Client: My target is the UPF0145 protein C0V82_15700: MILSTLENPAGYRVVRHVGLVQGSTVRSKHVGRDIMAGLKEIVGGELRGYTELLNEAREEATSRMRAAAEELGANAIISIRYGTANIGSGAAEVLAYGTAVEIVAEQAAS

My starting antibody Fv is: VH: QVQLVQSGAEVKKPGASVKVSCKAFGYTFTDDQVHWVRQAPGQGLEWVGWILPSRGFTNYAQKFQGRVTMTRDTSISTAYMELSRLRSDDTAVYYCARVRKDIMGLDIWGQGTMVTVSS VL: DIQMTQSPSSVSASVGDRVTIACRASESIDDVLNWYQQRPGKAPQLLIYAADYLHSGVPSRFSGSGSGTDFTLTINSLQPEDFATYYCQQRNSVPYTFGGGTKLEIK

Folding the sequences together gives this model.
Amino acid sequence: MILSTLENPAGYRVVRHVGLVQGSTVRSKHVGRDIMAGLKEIVGGELRGYTELLNEAREEATSRMRAAAEELGANAIISIRYGTANIGSGAAEVLAYGTAVEIVAEQAAS
Amino acid sequence: QVQLVQSGAEVKKPGASVKVSCKAFGYTFTDDQVHWVRQAPGQGLEWVGWILPSRGFTNYAQKFQGRVTMTRDTSISTAYMELSRLRSDDTAVYYCARVRKDIMGLDIWGQGTMVTVSS
Amino acid sequence: DIQMTQSPSSVSASVGDRVTIACRASESIDDVLNWYQQRPGKAPQLLIYAADYLHSGVPSRFSGSGSGTDFTLTINSLQPEDFATYYCQQRNSVPYTFGGGTKLEIK
Repeated sequence: MILSTLENPAGYRVVRHVGLVQGSTVRSKHVGRDIMAGLKEIVGGELRGYTELLNEAREEATSRMRAAAEELGANAIISIRYGTANIGSGAAEVLAYGTAVEIVAEQAAS
Repeated sequence: QVQLVQSGAEVKKPGASVKVSCKAFGYTFTDDQVHWVRQAPGQGLEWVGWILPSRGFTNYAQKFQGRVTMTRDTSISTAYMELSRLRSDDTAVYYCARVRKDIMGLDIWGQGTMVTVSS
Repeated sequence: DIQMTQSPSSVSASVGDRVTIACRASESIDDVLNWYQQRPGKAPQLLIYAADYLHSGVPSRFSGSGSGTDFTLTINSLQPEDFATYYCQQRNSVPYTFGGGTKLEIK
């Protein structure tokens, strides 16, 4: 599965638009508390606990989005975007979305 | 060497089921969809459906929905197609074929499995 | 379902001839069309993908063209091994339907 933030991945031609796909992960209030326990180690303004949990959440959201595209028979996702939202009481969503497509490799090296 | 090797010919009575196997060699079986295409004697090609071996996702032509089941065993790189409630017009050669994901075309085909349904 | 209509259903030709086979879709499939060759008693083989991309190892005498609903496969200077049945297939929507085939026979 090719993942791209571009509309036209280099070396490929988009031949079919399949549809919107998305994947999300919701993190509970308790996960936020574990992140806050790591805040004592802040150096240079980076919150290490948050960085690690956000990376994991993005990876999970991306994996779910990829599975949705695979179920539709696509071989790529283009125009990928990420979002986050608060869901009351300290819960948060991490969302990945994009357009599932079929692409073919170009015979570019003529 | 990339190839798909199918199980042998089957003779069945109407109402029975048949399960055809398709073993993959020489490529990463889990990465590419396996399609099933049939050809009745003297007729053209008819698409049946596909399976993605990594996840087991399937898509069937509506004509076969409810009668066909596609499965796989990734430990032996083998895809299966089972067709139930057989009738005489299911008599055909059944092919498995790989869709190569960078061209979305059926580039490697099995040798075909003849399924004969006779009363 | 998208219907794929091939014409002619058969054609007789000689070695060295130029042959053109047509394929028409019942609705636009952009360029999501593949061509296959099937020799007697053999499984089909991919010739062309995405309407005009030549598959690896396919001789340059084969070419494809078209977009939307009207597509052609052209064989320049036929060789003895080119006598076979040719099928188009759309992949724009499930079910991925094939054309009825064109049988190319030696004259």

Where do they meet?

Consultant: VH faces a target helix carrying A67, E70 and E71, and the loop residue G73. Its CDR-H3 joins VL over strands bearing the target's R13, V15, R16, N75 and E102 to A105, with VL reaching on to E106 and Q107. Numbering is sequential along each chain. Every structure and binding effect here is computed, not measured.

Client: Would VL L54Y be a step backward?

Consultant: Yes, predicted binding worsens, so the start remains our baseline. This CDR-L2 leucine hydrogen-bonds to target Q107 through its backbone. Tyrosine could in principle do likewise, but the variant cannot be placed reliably, leaving the cause open.

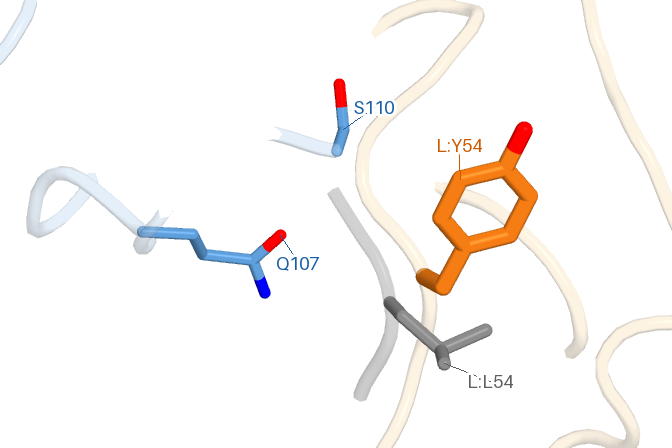
VL L54Y near target Q107 and S110, with the old side chain gray, the new one orange and target residues blue. Here and below, any dashes link polar atoms that lie close in one sampled model; the text goes by what most predictions agree on, which may be fewer bonds.

Client: True or false: VH R55F with VL H55R binds about as well as the baseline?

Consultant: False; it is predicted to bind worse. VH R55, in CDR-H2, touches target A67 and forms a salt bridge with E70, while VL H55 has no steady contact. Phenylalanine cannot make that bridge, which may matter, but with paired swaps and an uncertain structure, neither can be singled out.

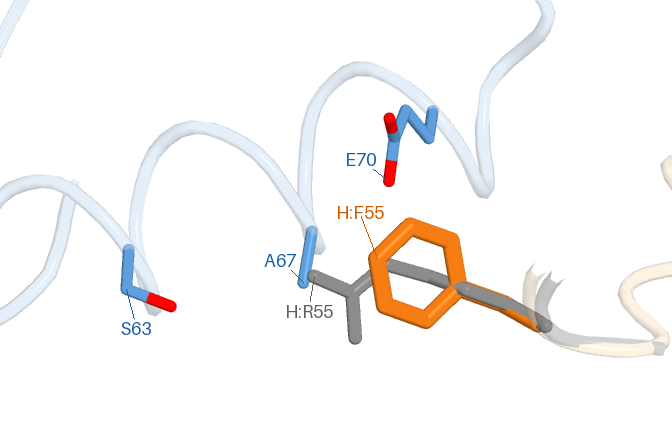
VH R55F overlaid on the earlier pose, beside target S63, A67 and E70.

Client: Is VH F57H with VH I103T enhancing, neutral or detrimental?

Consultant: Detrimental to predicted affinity. VH F57 lies against A67, E70 and E71 of the target helix, and VH I103 only grazes target V104. Both swaps make a hydrophobic side chain more polar, possibly weakening packing, though no dependable pose shows it.

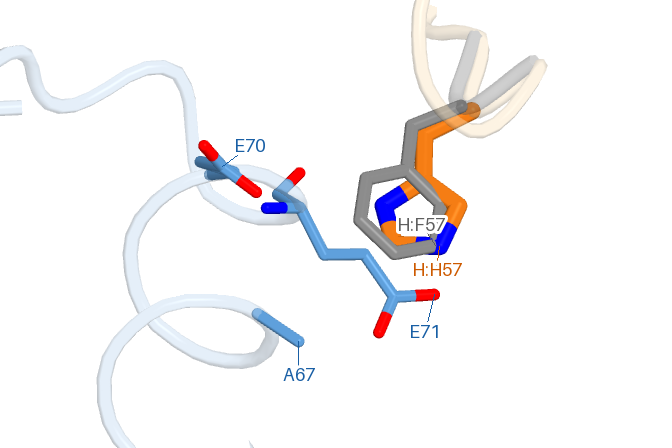
VH F57H superimposed on the earlier pose, with target A67, E70 and E71.

Client: Does VL V32T set the binder back?

Consultant: No, it is a predicted step forward and becomes the baseline. In CDR-L1, valine rests against target V15; threonine keeps that contact and also reaches R16. It is similar in size but carries a hydroxyl, which plausibly suits a spot between a hydrophobic residue and a charged one.

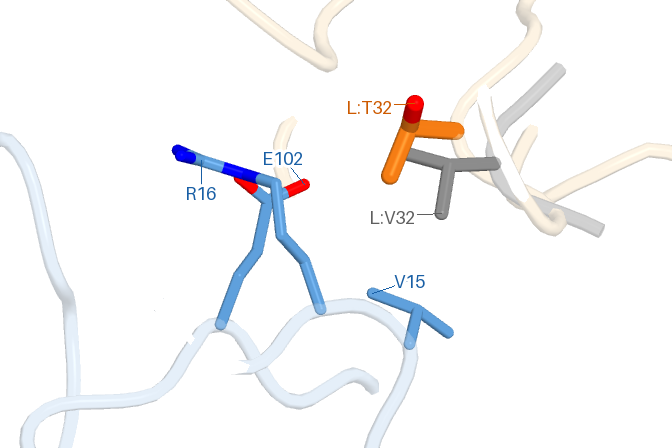
VL V32T with target V15, R16 and E102.

Client: Suppose I claim VL D30E leaves binding about equal. True or false?

Consultant: False; modelled binding improves, and the swap is carried forward. The CDR-L1 aspartate merely brushes target V15. Glutamate lies against target R16 and hydrogen-bonds to both the backbone and side chain of H17. The charge is unchanged, so the gain probably comes from the reach of an extra methylene.

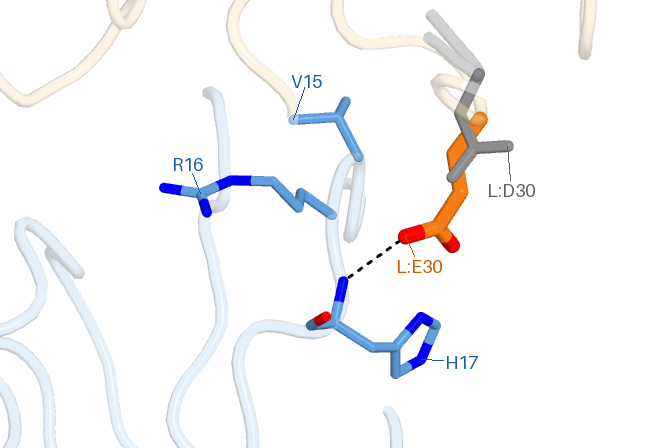
VL D30E with target V15, R16 and H17.

Client: How would you classify VH Q33Y with VH M104L?

Consultant: Detrimental, by prediction. VH Q33 hydrogen-bonds to the backbone of target G73; tyrosine bonds to E70's backbone instead and leans on G73. Leucine at VH 104 retains methionine's contacts with target N75 and E102 and adds V104, while VL E30 loses its packing against target R16. Added contacts need not mean a better fit, and either swap could be responsible.

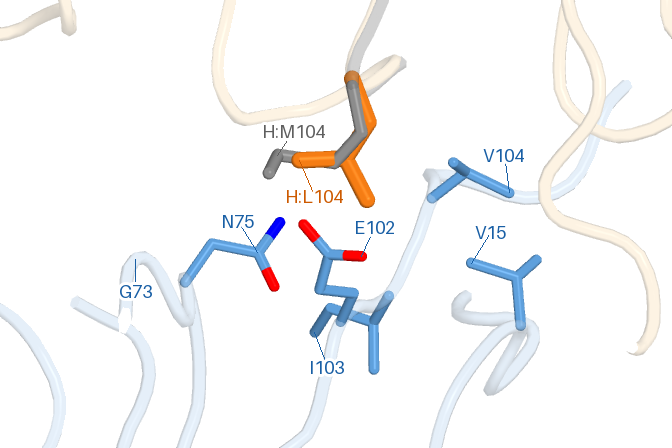
VH M104L among target N75, E102 and V104.

Client: Would VH D102N lose ground?

Consultant: Yes, computed binding falls sharply. Both residues make the same backbone-to-backbone hydrogen bond from CDR-H3 to target A105, and elsewhere only the packing of VL E30 against target R16 disappears. That hardly explains so large a drop. The negative charge may matter in a way the contacts miss.

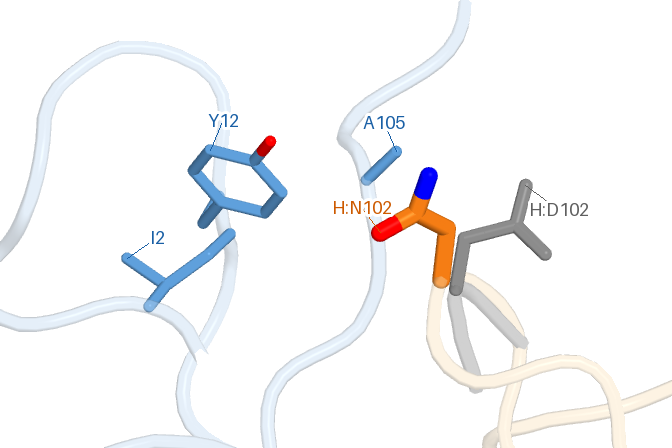
VH D102N with target I2, Y12 and A105.

Client: This round's claim is that VH F57Y with VL Y53L matches the baseline. True?

Consultant: False; the pair is expected to bind worse. Tyrosine at VH 57 keeps target E70 and E71 but loses A67. VL Y53 spans target R13, V104, E106 and Q107, whereas leucine reaches only R13. VL E30 also loses its hold on target R16 and H17, though VL Y49 gains a hydrogen bond to the backbone of target A105. Reduced coverage is a likely cause, with each swap's share unknown.

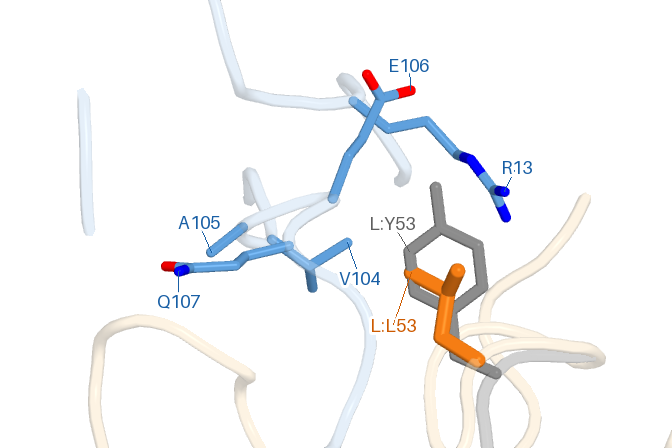
VL Y53L with target R13, V104, E106 and Q107.

Client: Enhancing, neutral or detrimental: VH R100N with VL A51T?

Consultant: Enhancing, in the prediction, and both join the baseline. Neither position contacts the target steadily, before or after. VL T32 even loses its packing against target V15, as does VL N92 against target R16, so contacts do not explain the gain. An indirect effect on CDR-H3 or CDR-L2 is possible, but the credit belongs to the pair.

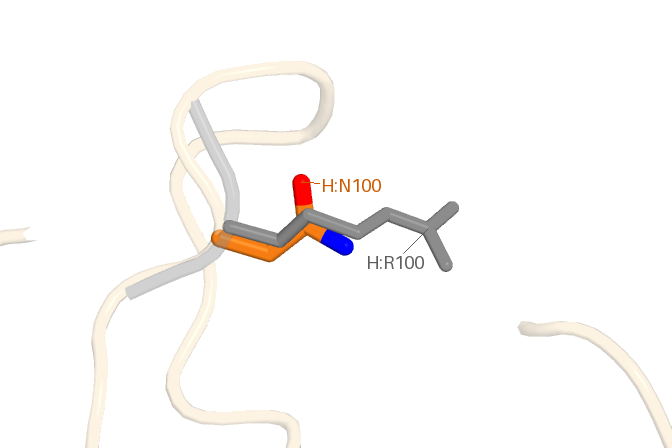
VH R100N, with no target residue near enough to draw.

Client: Would VL T32I with VL Y96F be a step backward?

Consultant: Yes, a large one in predicted binding. VL T32 sits against target R16, and VL Y96, in CDR-L3, hydrogen-bonds to that same arginine. Each swap removes a hydroxyl, suggesting that R16 prefers polar neighbours. The variant's placement is uncertain, however, and the effects cannot be separated.

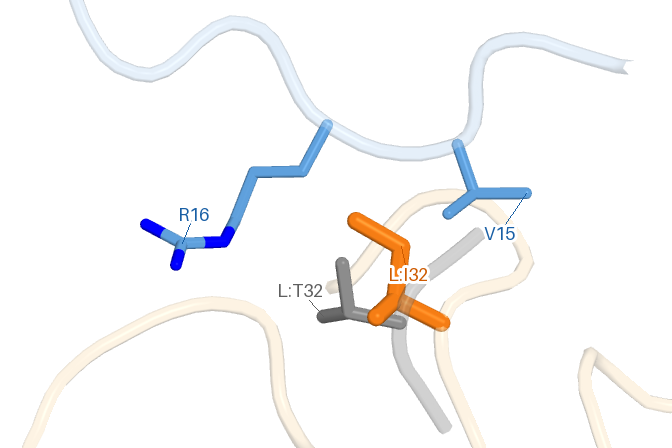
VL T32I beside target V15 and R16.

Client: True or false: VH V34I and the baseline bind about equally?

Consultant: True, as modelled, so the baseline keeps valine. Neither residue at this CDR-H1 position makes steady contact with the target, and the extra carbon seems to be tolerated without benefit.

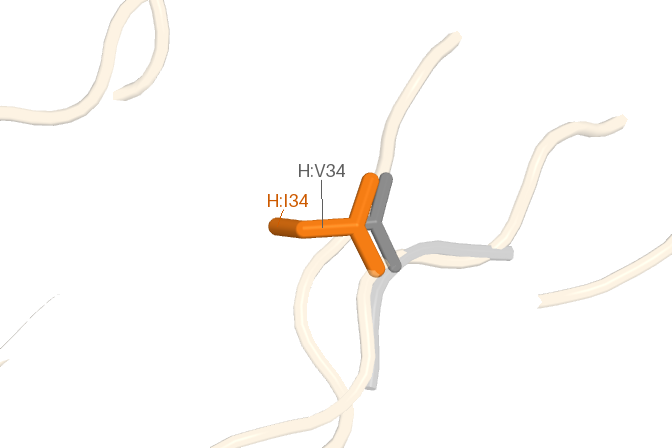
VH V34I, with no target residue within drawing range.

Client: Which class does VL N92Y fall into?

Consultant: Neutral for predicted affinity, and it is not kept. This CDR-L3 position hydrogen-bonds to target R16 through its backbone, and tyrosine preserves that bond. The ring adds packing against R16, but with no evident advantage.

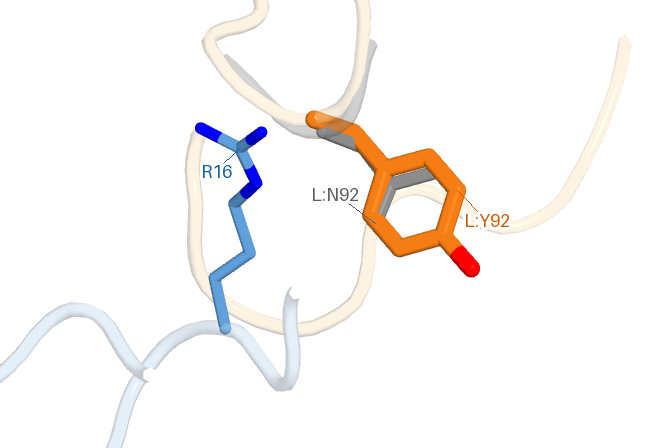
VL N92Y beside target R16.

Client: Is VL A50Y a setback?

Consultant: Yes, binding is predicted to be far worse. This CDR-L2 alanine nestles against target V104 while its backbone hydrogen-bonds to R13. A tyrosine ring probably cannot fit where the chains approach so closely, although there is no trustworthy pose to confirm a clash.

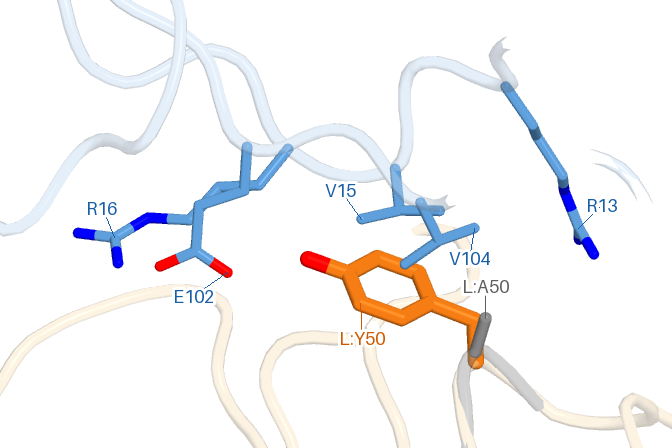
VL A50Y laid onto the earlier pose, near target R13, V15 and V104.

Client: Say VH F57S binds about like the baseline. Does that hold?

Consultant: No, computed binding is weaker. Phenylalanine covers target A67, E70 and E71, while serine scarcely reaches E71. The hydrogen bond from VH Q33 to target G73 goes too. The helix seems to favor a broad nonpolar face over its alanine and the carbon stems of its glutamates.

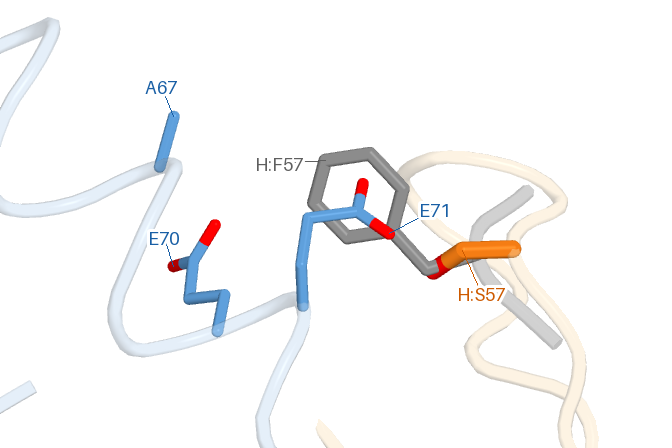
VH F57S with target A67, E70 and E71.

Client: How do you rate VL Y53R: enhancing, neutral or detrimental?

Consultant: Strongly detrimental, as predicted. Arginine forms a salt bridge with target E106 and still touches Q107, but gives up the ring's packing against R13 and V104 and puts a positive charge near R13. Also lost are VL D31's salt bridge to target R13 and the hydrogen bonds from VL Y49 and VL Y96 to target Q107 and R16. Repulsion and lost packing apparently outweigh the new bridge.

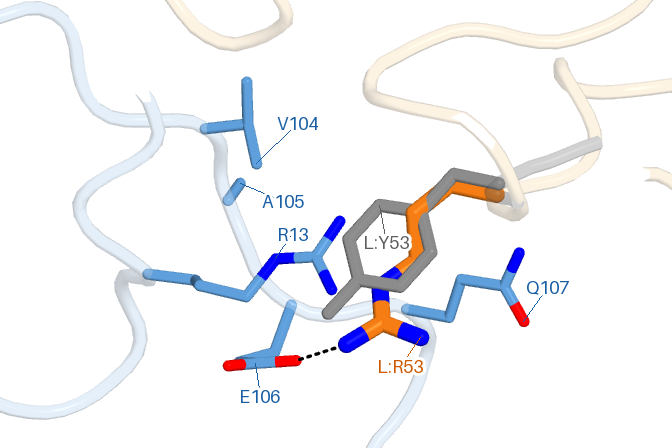
VL Y53R with target R13, V104, E106 and Q107.

Client: Would VH F57R move the binder backward?

Consultant: Yes, far backward in modelled binding. Arginine trades the ring's packing along the helix for a salt bridge with target E71. VH Q33 and VH W50 lose contact with target G73, and VH L52 with target E70. Together with the serine result, this suggests that phenylalanine helps seat its neighbours, a job that complementary charge does not replace.

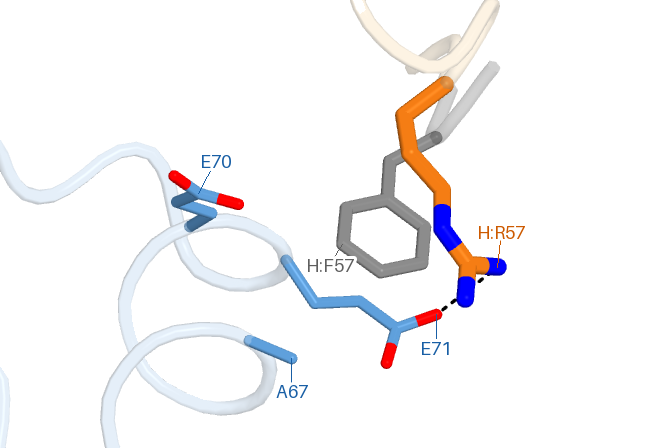
VH F57R beside target A67, E70 and E71.

Client: True or false: VH M104V leaves affinity about where it is?

Consultant: False; expected affinity is much lower. Methionine extends from CDR-H3 to target N75 and E102, whereas the short, branched valine touches only the target's V104. Hydrogen bonds from VH Q33, VL D31 and VL Y96 to target G73, V15 and R16, respectively, also vanish. Length and flexibility appear to matter here.

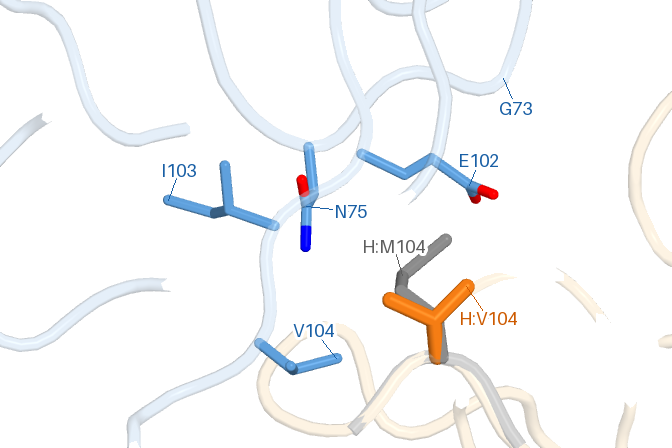
VH M104V among target G73, N75, E102 and V104.

Client: How would you classify VH R55K with VL N92E?

Consultant: Neutral in the prediction, so the baseline stands. Lysine keeps the salt bridge to target E70 but loses arginine's contact with A67. Glutamate at VL 92 keeps the backbone hydrogen bond to target R16. Preserving those polar links may be enough, though opposing effects could also cancel.

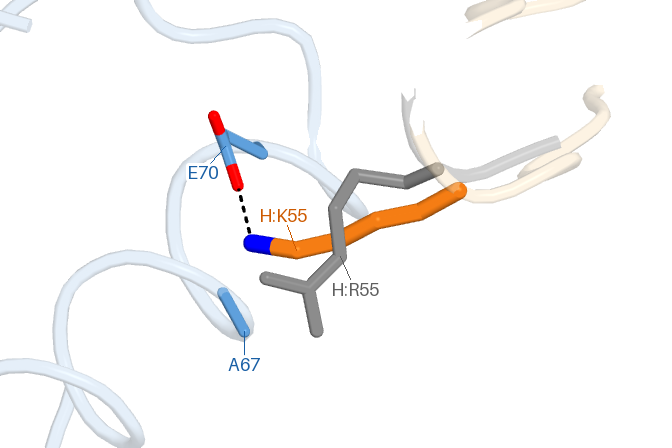
VH R55K with target A67 and E70.

Client: Which design comes out best overall?

Consultant: The one carrying VL D30E, VL V32T, VL A51T and VH R100N. Its interface is modelled with confidence, and it is predicted to bind far better than the start. Its sequence is: VH: QVQLVQSGAEVKKPGASVKVSCKAFGYTFTDDQVHWVRQAPGQGLEWVGWILPSRGFTNYAQKFQGRVTMTRDTSISTAYMELSRLRSDDTAVYYCARVNKDIMGLDIWGQGTMVTVSS VL: DIQMTQSPSSVSASVGDRVTIACRASESIEDTLNWYQQRPGKAPQLLIYATDYLHSGVPSRFSGSGSGTDFTLTINSLQPEDFATYYCQQRNSVPYTFGGGTKLEIK

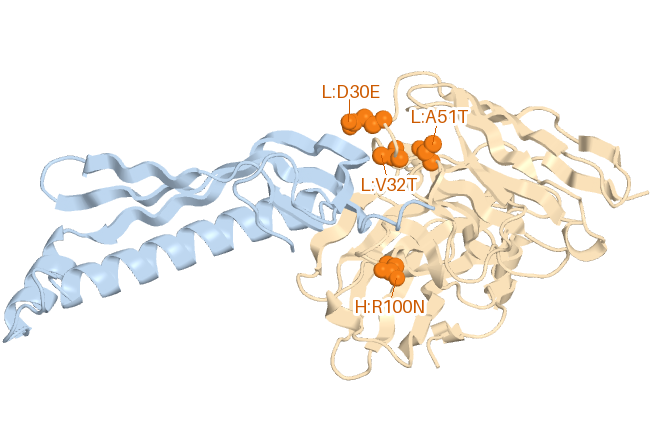
The whole final complex, with the target pale blue, the binder pale orange and side chains that differ from the start as orange spheres.

Client: What does this target want from a binder?

Consultant: Around target R16 and H17, the predictions favor polar side chains of suitable reach: glutamate at VL 30 and threonine at VL 32, with VL Y96 probably helping. Target R13 is met by the acidic VL D31 and VL D52. Near target V104, they favor a small alanine at VL 50, a broad tyrosine at VL 53 and keeping leucine at VL 54.

On the helix, they favor phenylalanine at VH 57 and probably a positive residue at VH 55 facing target E70. In CDR-H3, they favor aspartate at VH 102 and a long, flexible methionine at VH 104. VH N100 and VL T51 are best kept together, while VH 34 and VL 92 show some latitude.

The predictions argue against bulk at VL 50, shortening VH 104, neutralizing VH 102, and trading the ring at VH 57 or VL 53 for arginine, even when that offers a salt bridge.